# A nanobody against a braconid chemosensory protein

The target is a chemosensory protein from Braconidae.

Target sequence: MKYYGVIVIGIVFAAVSCEELYSDKYDVLNVEEVLAHDELRDTYYNCFMDRGPCAEDADYWKGNFPEAVVTNCRKCTEWQKVAFDKIADWYSSHQPDNWNSLIDKMLQEAKARNIEDRK

Starting nanobody, numbered sequentially along the chain: QVQLVESGGGLVQAGDSLRLACAASGITSRIAKMGWFRQAPGKEREYIARIRVSDGETYYADSVKGRYTISRDNAKNTAYLQMNSLKPEDTANYYCAAHVNIYPGYIPFVYLYWGQGTQVTVSS

Modelled complex:
């Protein structure tokens, strides 16, 4: 078995990086626990759908979500990518129509804000 | 757009095996996952199995774990569900589902598609 010494080359990439990731401030949410509790889960969904109030973390993510969708999460942290995959899996197994409705709303919102699609 | 067509359903006896197929067409290069859910009369929809295209990782619901096997033929864009040791409780309409990336190259942002279903009836 061969080991590759991966020397961090982040210095070079930091010099050319032009795009910051979304804040990781809320990357502590227990996504599995939220999905398991109907009232809490639906509070987040209703926040995103403009059908209810938003907690601080939901409000932050809601503001970035249309861009995240149309850029395929280019600015997402790795935690956020994993979290969204878990959320999509849950909705595909339990409420697929609600997931598609959310995505449709986010695509419409991105168009309204003139956010450029990723090609 | 992705279109999904299920086949292989039918009437079988308890203990029998049956193999379902789901052929995908359209923008199949964007399919990230394929899977199956079922719905019996008067019951809630149950997501029972899925396979991730990129690495073949699988998921199974506890109700079918050990009896069902999902697989995929990448060249044909076709998912298969091998159902063994069938029970009357497995009687349901079986729907193929696909997670389709909105843009090339990624999960997590997918749009969900499903087919029209194929009926499986297991008599005792």
């Amino acid at each position: 078995m061969k080991y590759y010494g991966v020397i961090v080359i982040g210095i070079v990439f930091a010099a050319v990086s032009c795009e910051e990731l979304y804040s990781d401030k809320y990357d502590v949410l227990n996504v599995e626990e939220v999905l398991a509790h109907d009232e809490l889960r639906d509070t987040y969904y209703n926040c995103f759908m403009d059908r209810g109030p938003c907690a601080e973390d939901a409000d932050y993510w809601k503001g970035n979500f249309p861009e995240a969708v149309v850029t395929n999460c280019r600015k997402c942290t790795e935690w956020q990518k994993v979290a969204f995959d878990k959320i999509a899996d849950w909705y595909s197994s339990h409420q697929p129509d609600n997931w598609n409705s959310l995505i449709d709303k986010m695509l419409q919102e991105a168009k309204a804000r003139n956010i450029e699609d990723r090609k | 757009q992705v279109q999904l067509v299920e086949s292989g359903g039918g009437l079988v006896q308890a203990g029998d095996s049956l193999r379902l197929a789901c052929a995908a067409s359209g923008i199949t290069s964007r399919i990230a996952k394929m899977g199956w859910f079922r719905q019996a009369p008067g019951k809630e929809r149950e997501y029972i199995a899925r396979i991730r295209v990129s690495d073949g990782e699988t998921y199974y619901a506890d109700s079918v774990k050990g009896r069902y096997t999902i697989s995929r033929d990448n060249a044909k864009n076709t998912a298969y569900l091998q159902m063994n040791s069938l029970k009357p409780e497995d009687t349901a309409n079986y729907y193929c589902a696909a997670h389709v990336n909105i843009y090339p190259g990624y999960i997590p942002f997918v749009y969900l598609y499903w087919g029209q279903g194929t009926q499986v009836t297991v008599s005792s």

All structures and binding outcomes here are computational estimates, and none has been measured.

## The middle of CDR3

Round 1 changes F to L at position 109, in the nanobody's CDR3, and predicted affinity decreases sharply. In the parent sequence, the best design so far, F109 rests against target F65, A68, V69, N72, C73 and F84, a largely hydrophobic patch. With leucine, the model finds no reliable way to place the binder. Leucine is nonpolar too, so the missing ingredient is probably the size and flat face of the ring.

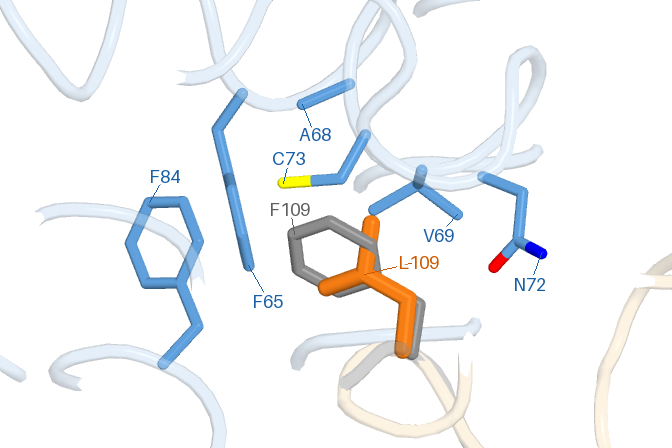
F to L at position 109 beside target F65, V69 and F84, with the old side chain in gray, the new one in orange and target residues in blue. These views use one predicted model apiece and draw its polar contacts as dashes; the text follows the consensus of the predictions, so the two can differ.

Next door, round 2 tries P to L at position 108, which ranks worse. The parent's proline sits against target C73, F84 and D85, while the variant has no dependable binding mode. Proline offers a compact surface and restricts the backbone, and leucine may be a poor substitute in either role.

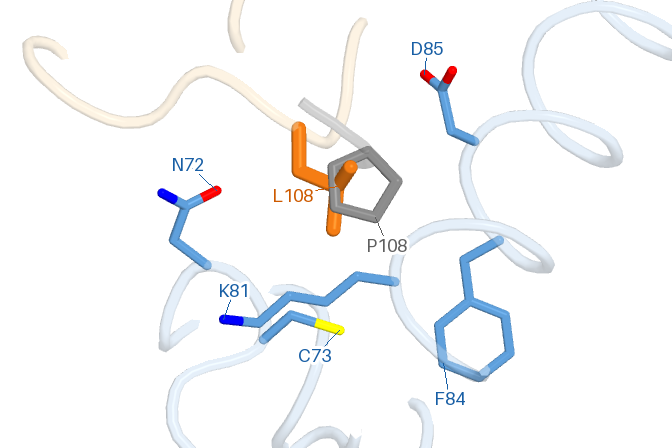
P to L at position 108, with target C73, F84 and D85.

With F to S at position 109 in round 3, the design is far less likely to bind, by the model. Its placement becomes uncertain. A small, polar serine would be expected to leave most of the patch around target F65 and F84 uncovered.

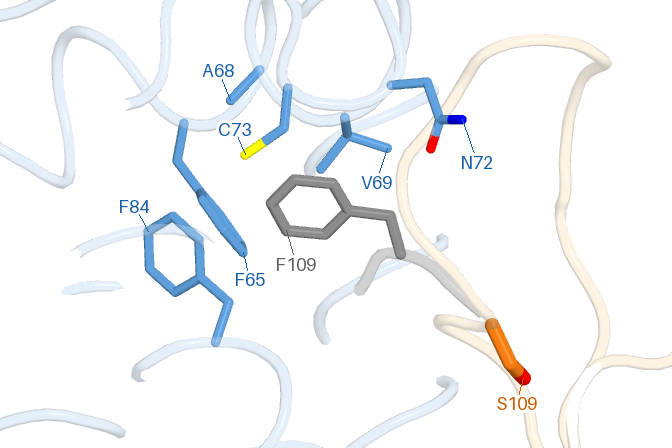
F to S at position 109, overlaid on the parent's pose near target F65, V69 and F84.

Round 4, Y to V at position 106, leaves the ranking about level. The tyrosine only grazes target N72, and the valine hydrogen bonds to that residue through the backbone. Such a bond needs no particular side chain, and the ring appears to contribute little here. The parent sequence stays.

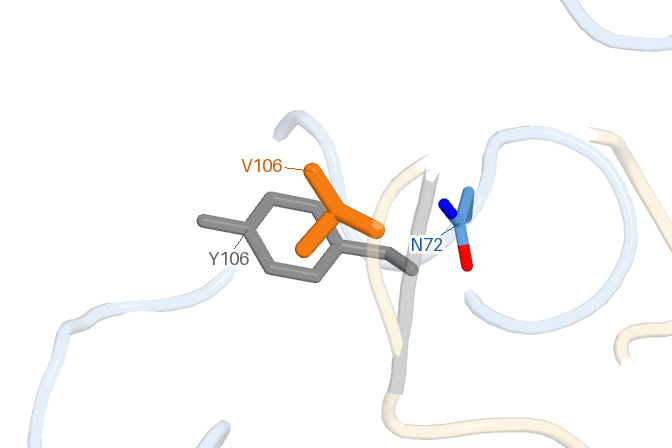
Y to V at position 106, next to target N72.

In round 5, F to V at position 109 is computed to be strongly unfavorable, and no trustworthy complex emerges. Valine is hydrophobic but short, presumably too short to span the target surface from F65 to F84 as phenylalanine does.

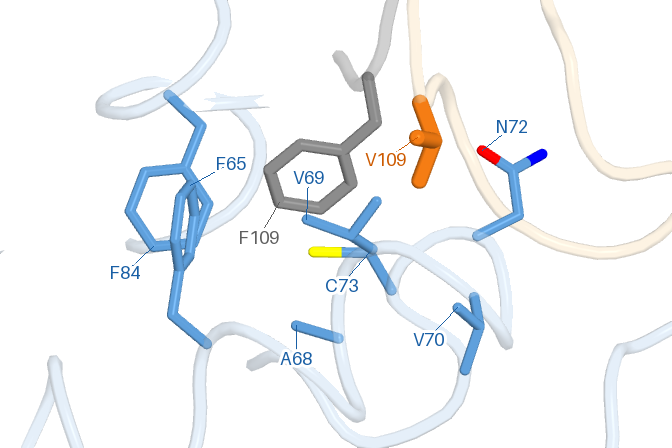
F to V at position 109, overlaid on the parent's pose among target F65, A68, V69 and F84.

## CDR3 along the target's 97–107 helix

Round 6 makes Y to H at position 111, and the variant is predicted to bind worse. The binder's Y111 lies along target N100, I103 and D104 and hydrogen bonds to D104. With histidine, the model cannot settle on an arrangement. The smaller ring can form hydrogen bonds, but may lack the reach to do so while covering the helix.

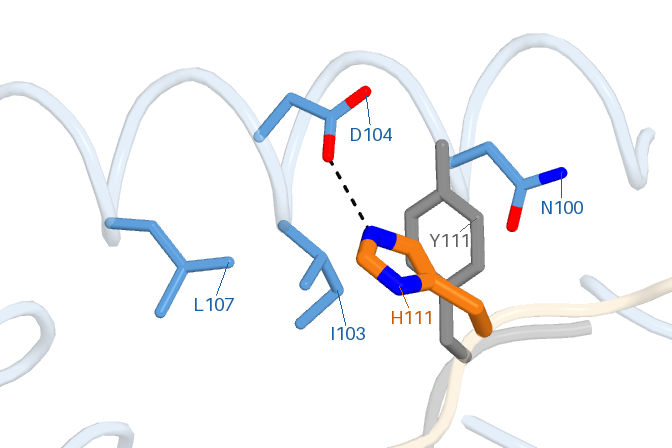
Y to H at position 111, facing target N100, I103 and D104.

Predicted affinity also decreases in round 7, with Y to L at position 111. Again the binding mode is unresolved. Leucine could suit the target's I103 but has no polar group for D104. Together, the two variants suggest that tyrosine fits because it combines a broad ring with a far-reaching hydroxyl.

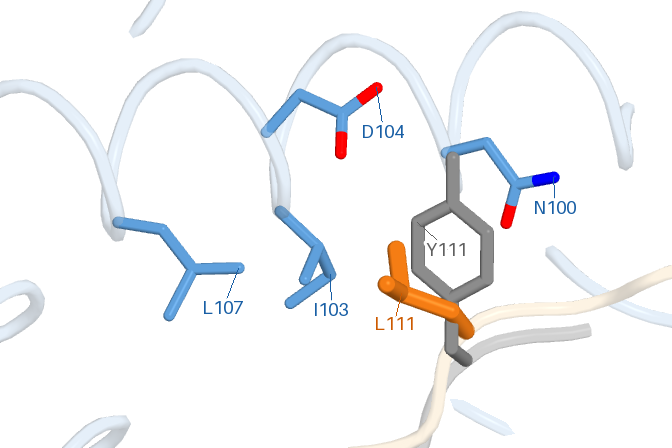
Y to L at position 111, with target N100, I103 and D104.

## The CDR3 rim and the central contacts

Round 8 brings Y to V at position 103, and the design ranks better. The binder's tyrosine touches target V70 and D117 and hydrogen bonds to D117, whereas valine leans on N72. Meanwhile, binder Y106 gains a backbone hydrogen bond to target N72 and contact with K81. The smaller residue may let the loop settle more favorably, outweighing the lost bond. This variant becomes the parent sequence.

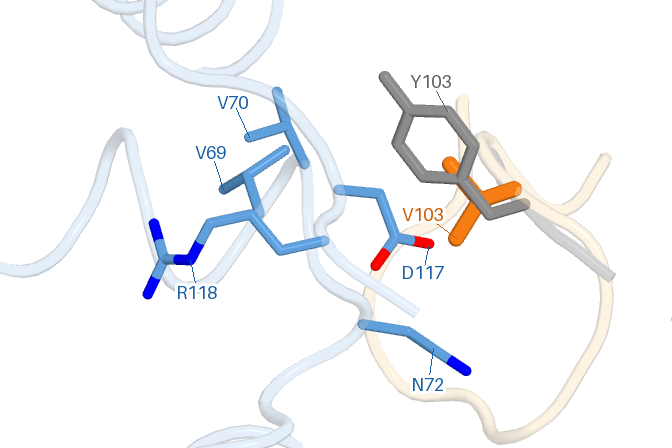
Y to V at position 103, near target V70, N72 and D117.

For round 9 the mutation is H to L at position 99, with essentially no change in predicted binding. In this parent, histidine only brushes target S92, and leucine does the same. Elsewhere, binder V103 picks up target V70, but binder R45 loses its salt bridge to D97, L112 loses W99, and W114 loses D97. These shifts bring no net benefit, and the mutation is dropped.

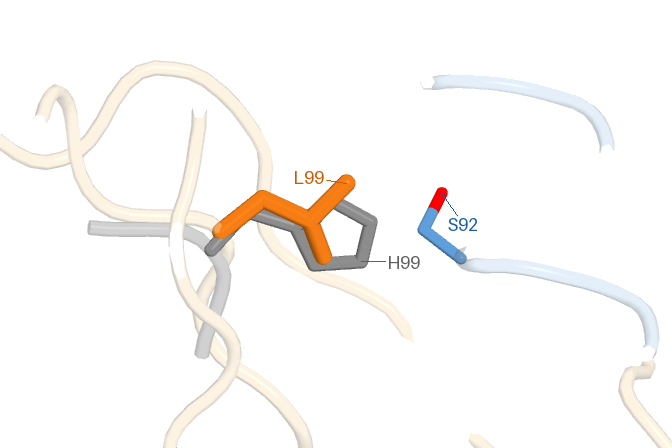
H to L at position 99, beside target S92.

Round 10 changes I to Y at position 107, and predicted affinity increases. Isoleucine makes only glancing contact with target N72 and D85, while tyrosine rests against D85. A longer side chain with a polar tip plausibly suits this polar edge of the site. Y107 joins the parent sequence.

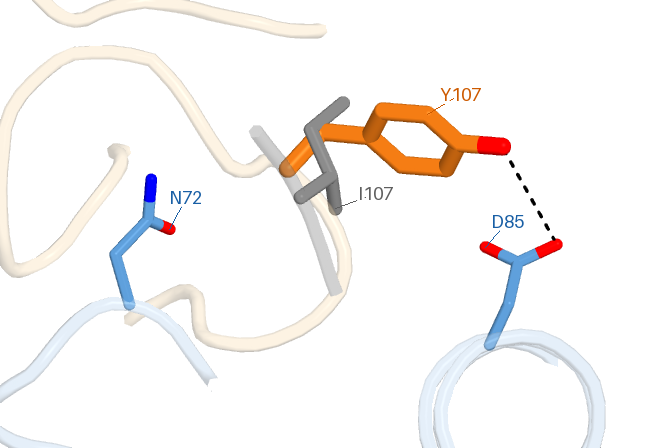
I to Y at position 107, with target N72 and D85.

The round 11 mutation, I to L at position 102, is computed to be unfavorable. The binder's isoleucine touches both V69 and I103 on the target, but leucine keeps only I103. Framework residue F37 also loses target S93. The two side chains have the same atoms, so branching near the backbone may be what lets isoleucine bridge the helices.

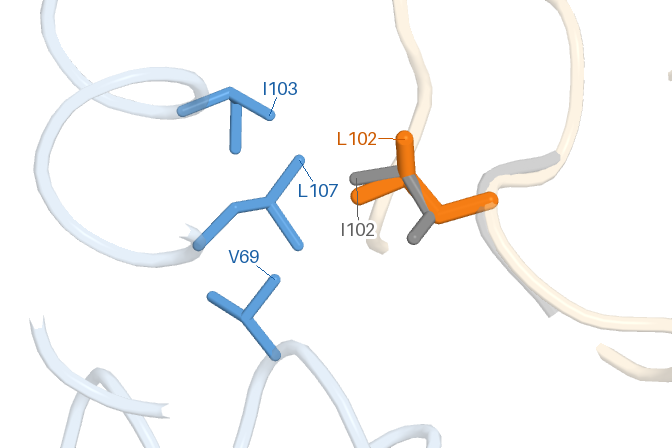
I to L at position 102, among target V69, I103 and L107.

Round 12 revisits F to L at position 109 in the current parent, and it ranks far worse. This time the model does place the binder, and leucine touches the same target residues as phenylalanine: F65, A68, V69, C73 and F84. Binder F37 loses target S93, but the contacts hardly explain so large a drop. Touching the same neighbors may not mean filling the space between them equally well.

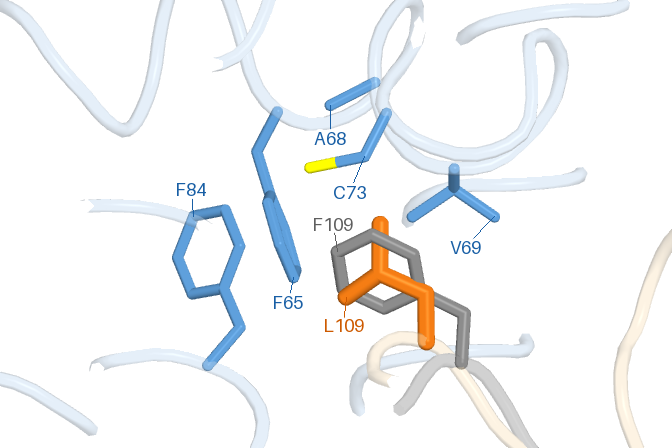
F to L at position 109, surrounded by target F65, A68, V69, C73 and F84.

Round 13 combines H to Y at position 99 with V to F at position 110, and the pair is more likely to bind, by the model. Binder Y99 skims target S92, as histidine does. F110 keeps valine's backbone hydrogen bond to target W99 and adds side-chain contact with A88, S92 and W99. Binder I102 gains target L107, while binder K33 loses its salt bridge to D89 and L112 loses W99.

A new ring against tryptophan is an appealing explanation, but neither mutation is tested alone, so the credit cannot be divided. Both enter the parent sequence.

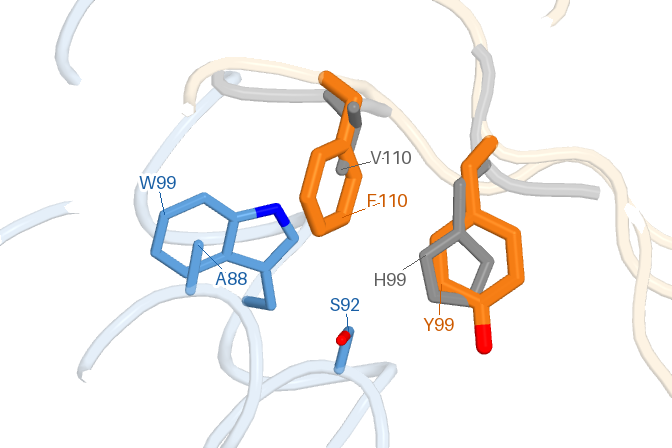
V to F at position 110 and H to Y at position 99, with target A88, S92 and W99.

In round 14, I to L at position 102 comes with V to Y at position 103, and the design is predicted to bind worse. Binder L102 holds on to target I103 but gives up V69 and L107. Binder Y103 keeps target V70 and N72 and adds D117. Elsewhere, binder Y99 settles against target S92 and F109 loses W99. The decline agrees with rounds 8 and 11, though either mutation, or both, could be responsible.

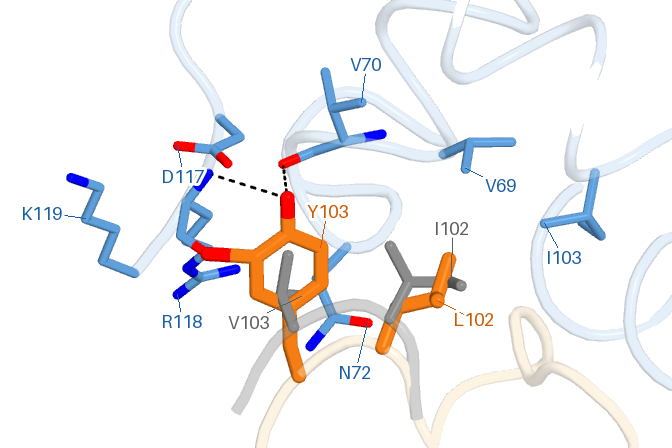
I to L at position 102 and V to Y at position 103, near target V69, V70, N72, I103 and D117.

Round 15 pairs V to Y at position 103 with P to R at position 108, and ranks about the same as the parent. Binder Y103 trades target V70 and N72 for D117. R108 gives up proline's contact with target F84, but touches C73, K81 and D85, forms a salt bridge with D85 and makes a backbone hydrogen bond to N72. Binder Y107 gains hydrogen bonds to the target backbone at V69, V70 and N72, while I102 loses V69 and L107.

The new polar bonds may simply offset the lost hydrophobic packing, and arginine's own effect is unknown. Neither mutation is kept.

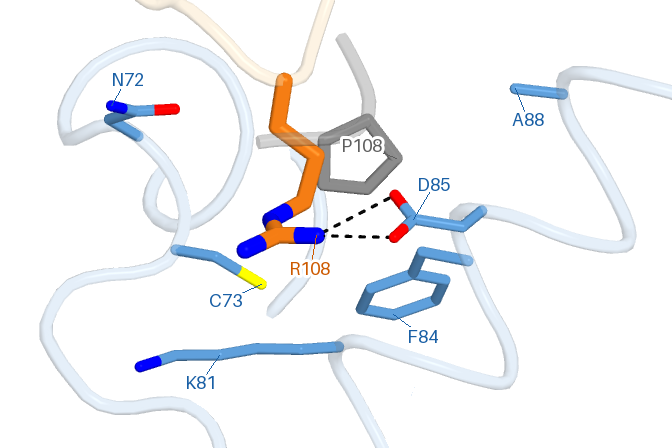
P to R at position 108, with target N72, C73, K81, F84 and D85.

Round 16 tries F to Y at position 109, and predicted affinity decreases steeply. Tyrosine retains target F65, A68, V69, C73 and F84, gaining N72 and losing W99. The only chemical difference is a hydroxyl, which may crowd the site or be costly to bury among nonpolar groups. An aromatic ring alone is evidently not enough for the model.

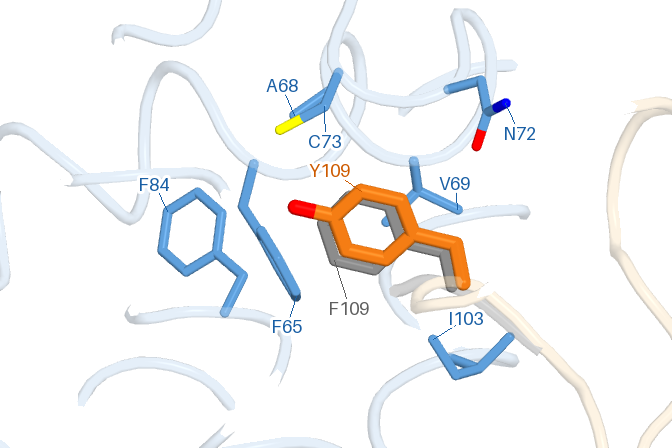
F to Y at position 109, among target F65, V69, N72 and F84.

## The base of CDR3

With L to N at position 112, round 17 is predicted to bind much worse. The parent's leucine lies against target S92 and P96 and makes a backbone hydrogen bond to N100, whereas the variant cannot be placed reliably. Asparagine has the same backbone groups, so the likely problem is a polar amide replacing the nonpolar surface against P96.

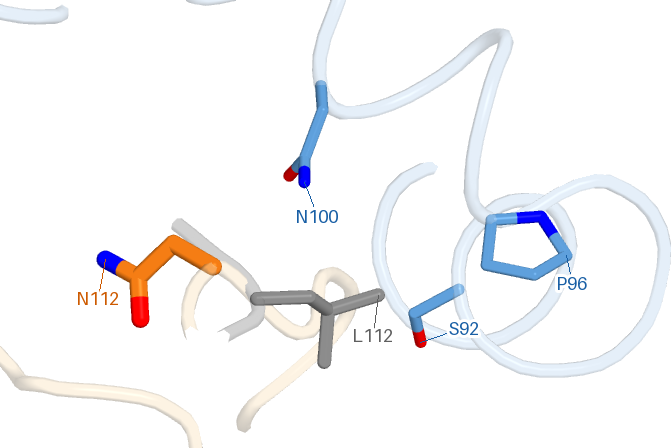
L to N at position 112, overlaid on the parent's pose beside target S92, P96 and N100.

## The whole interface

The best design is the one from round 13, carrying Y99, V103, Y107 and F110. It ranks far better than the starting nanobody, and its interface is predicted with confidence.

Final sequence: QVQLVESGGGLVQAGDSLRLACAASGITSRIAKMGWFRQAPGKEREYIARIRVSDGETYYADSVKGRYTISRDNAKNTAYLQMNSLKPEDTANYYCAAYVNIVPGYYPFFYLYWGQGTQVTVSS

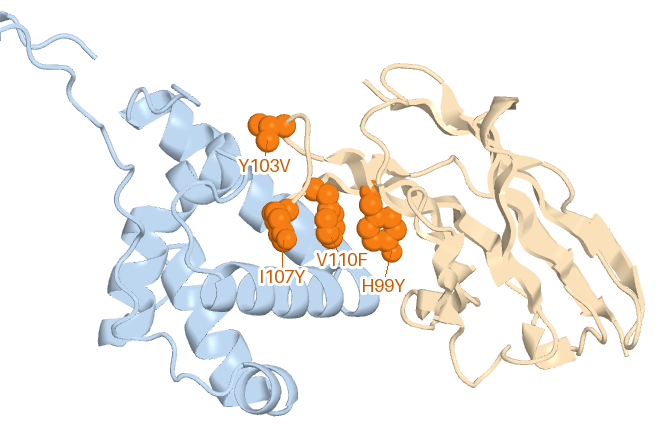
The final complex, with the target in pale blue, the binder in pale orange and side chains that differ from the start as orange spheres.

The predictions favor a CDR3 that covers the target's helical surface with closely fitting side chains. Binder position 109 wants phenylalanine against target F65, A68, V69, C73, F84 and W99. Position 111 favors tyrosine, lying on target I103 and bonding to D104. Position 112 favors nonpolar leucine against P96, and position 102 favors isoleucine between target V69, I103 and L107.

Around these, the model prefers a small valine at binder position 103, tyrosine at 107 near the polar N72 and K81, and proline over leucine at 108. Binder F110 covers target A88, S92 and W99, though its predicted benefit is known only alongside Y99. Positions 99 and 106 tolerate the swaps tried. In the framework, F37 and Y47 rest on target S93, W114 rests on P96, and R45 pairs with D97.

The predictions argue against smaller or hydroxyl-bearing residues at binder position 109, histidine or leucine at 111, asparagine at 112, and leucine at 102 or 108. They also give little reason to chase extra polar bonds at the expense of hydrophobic fit.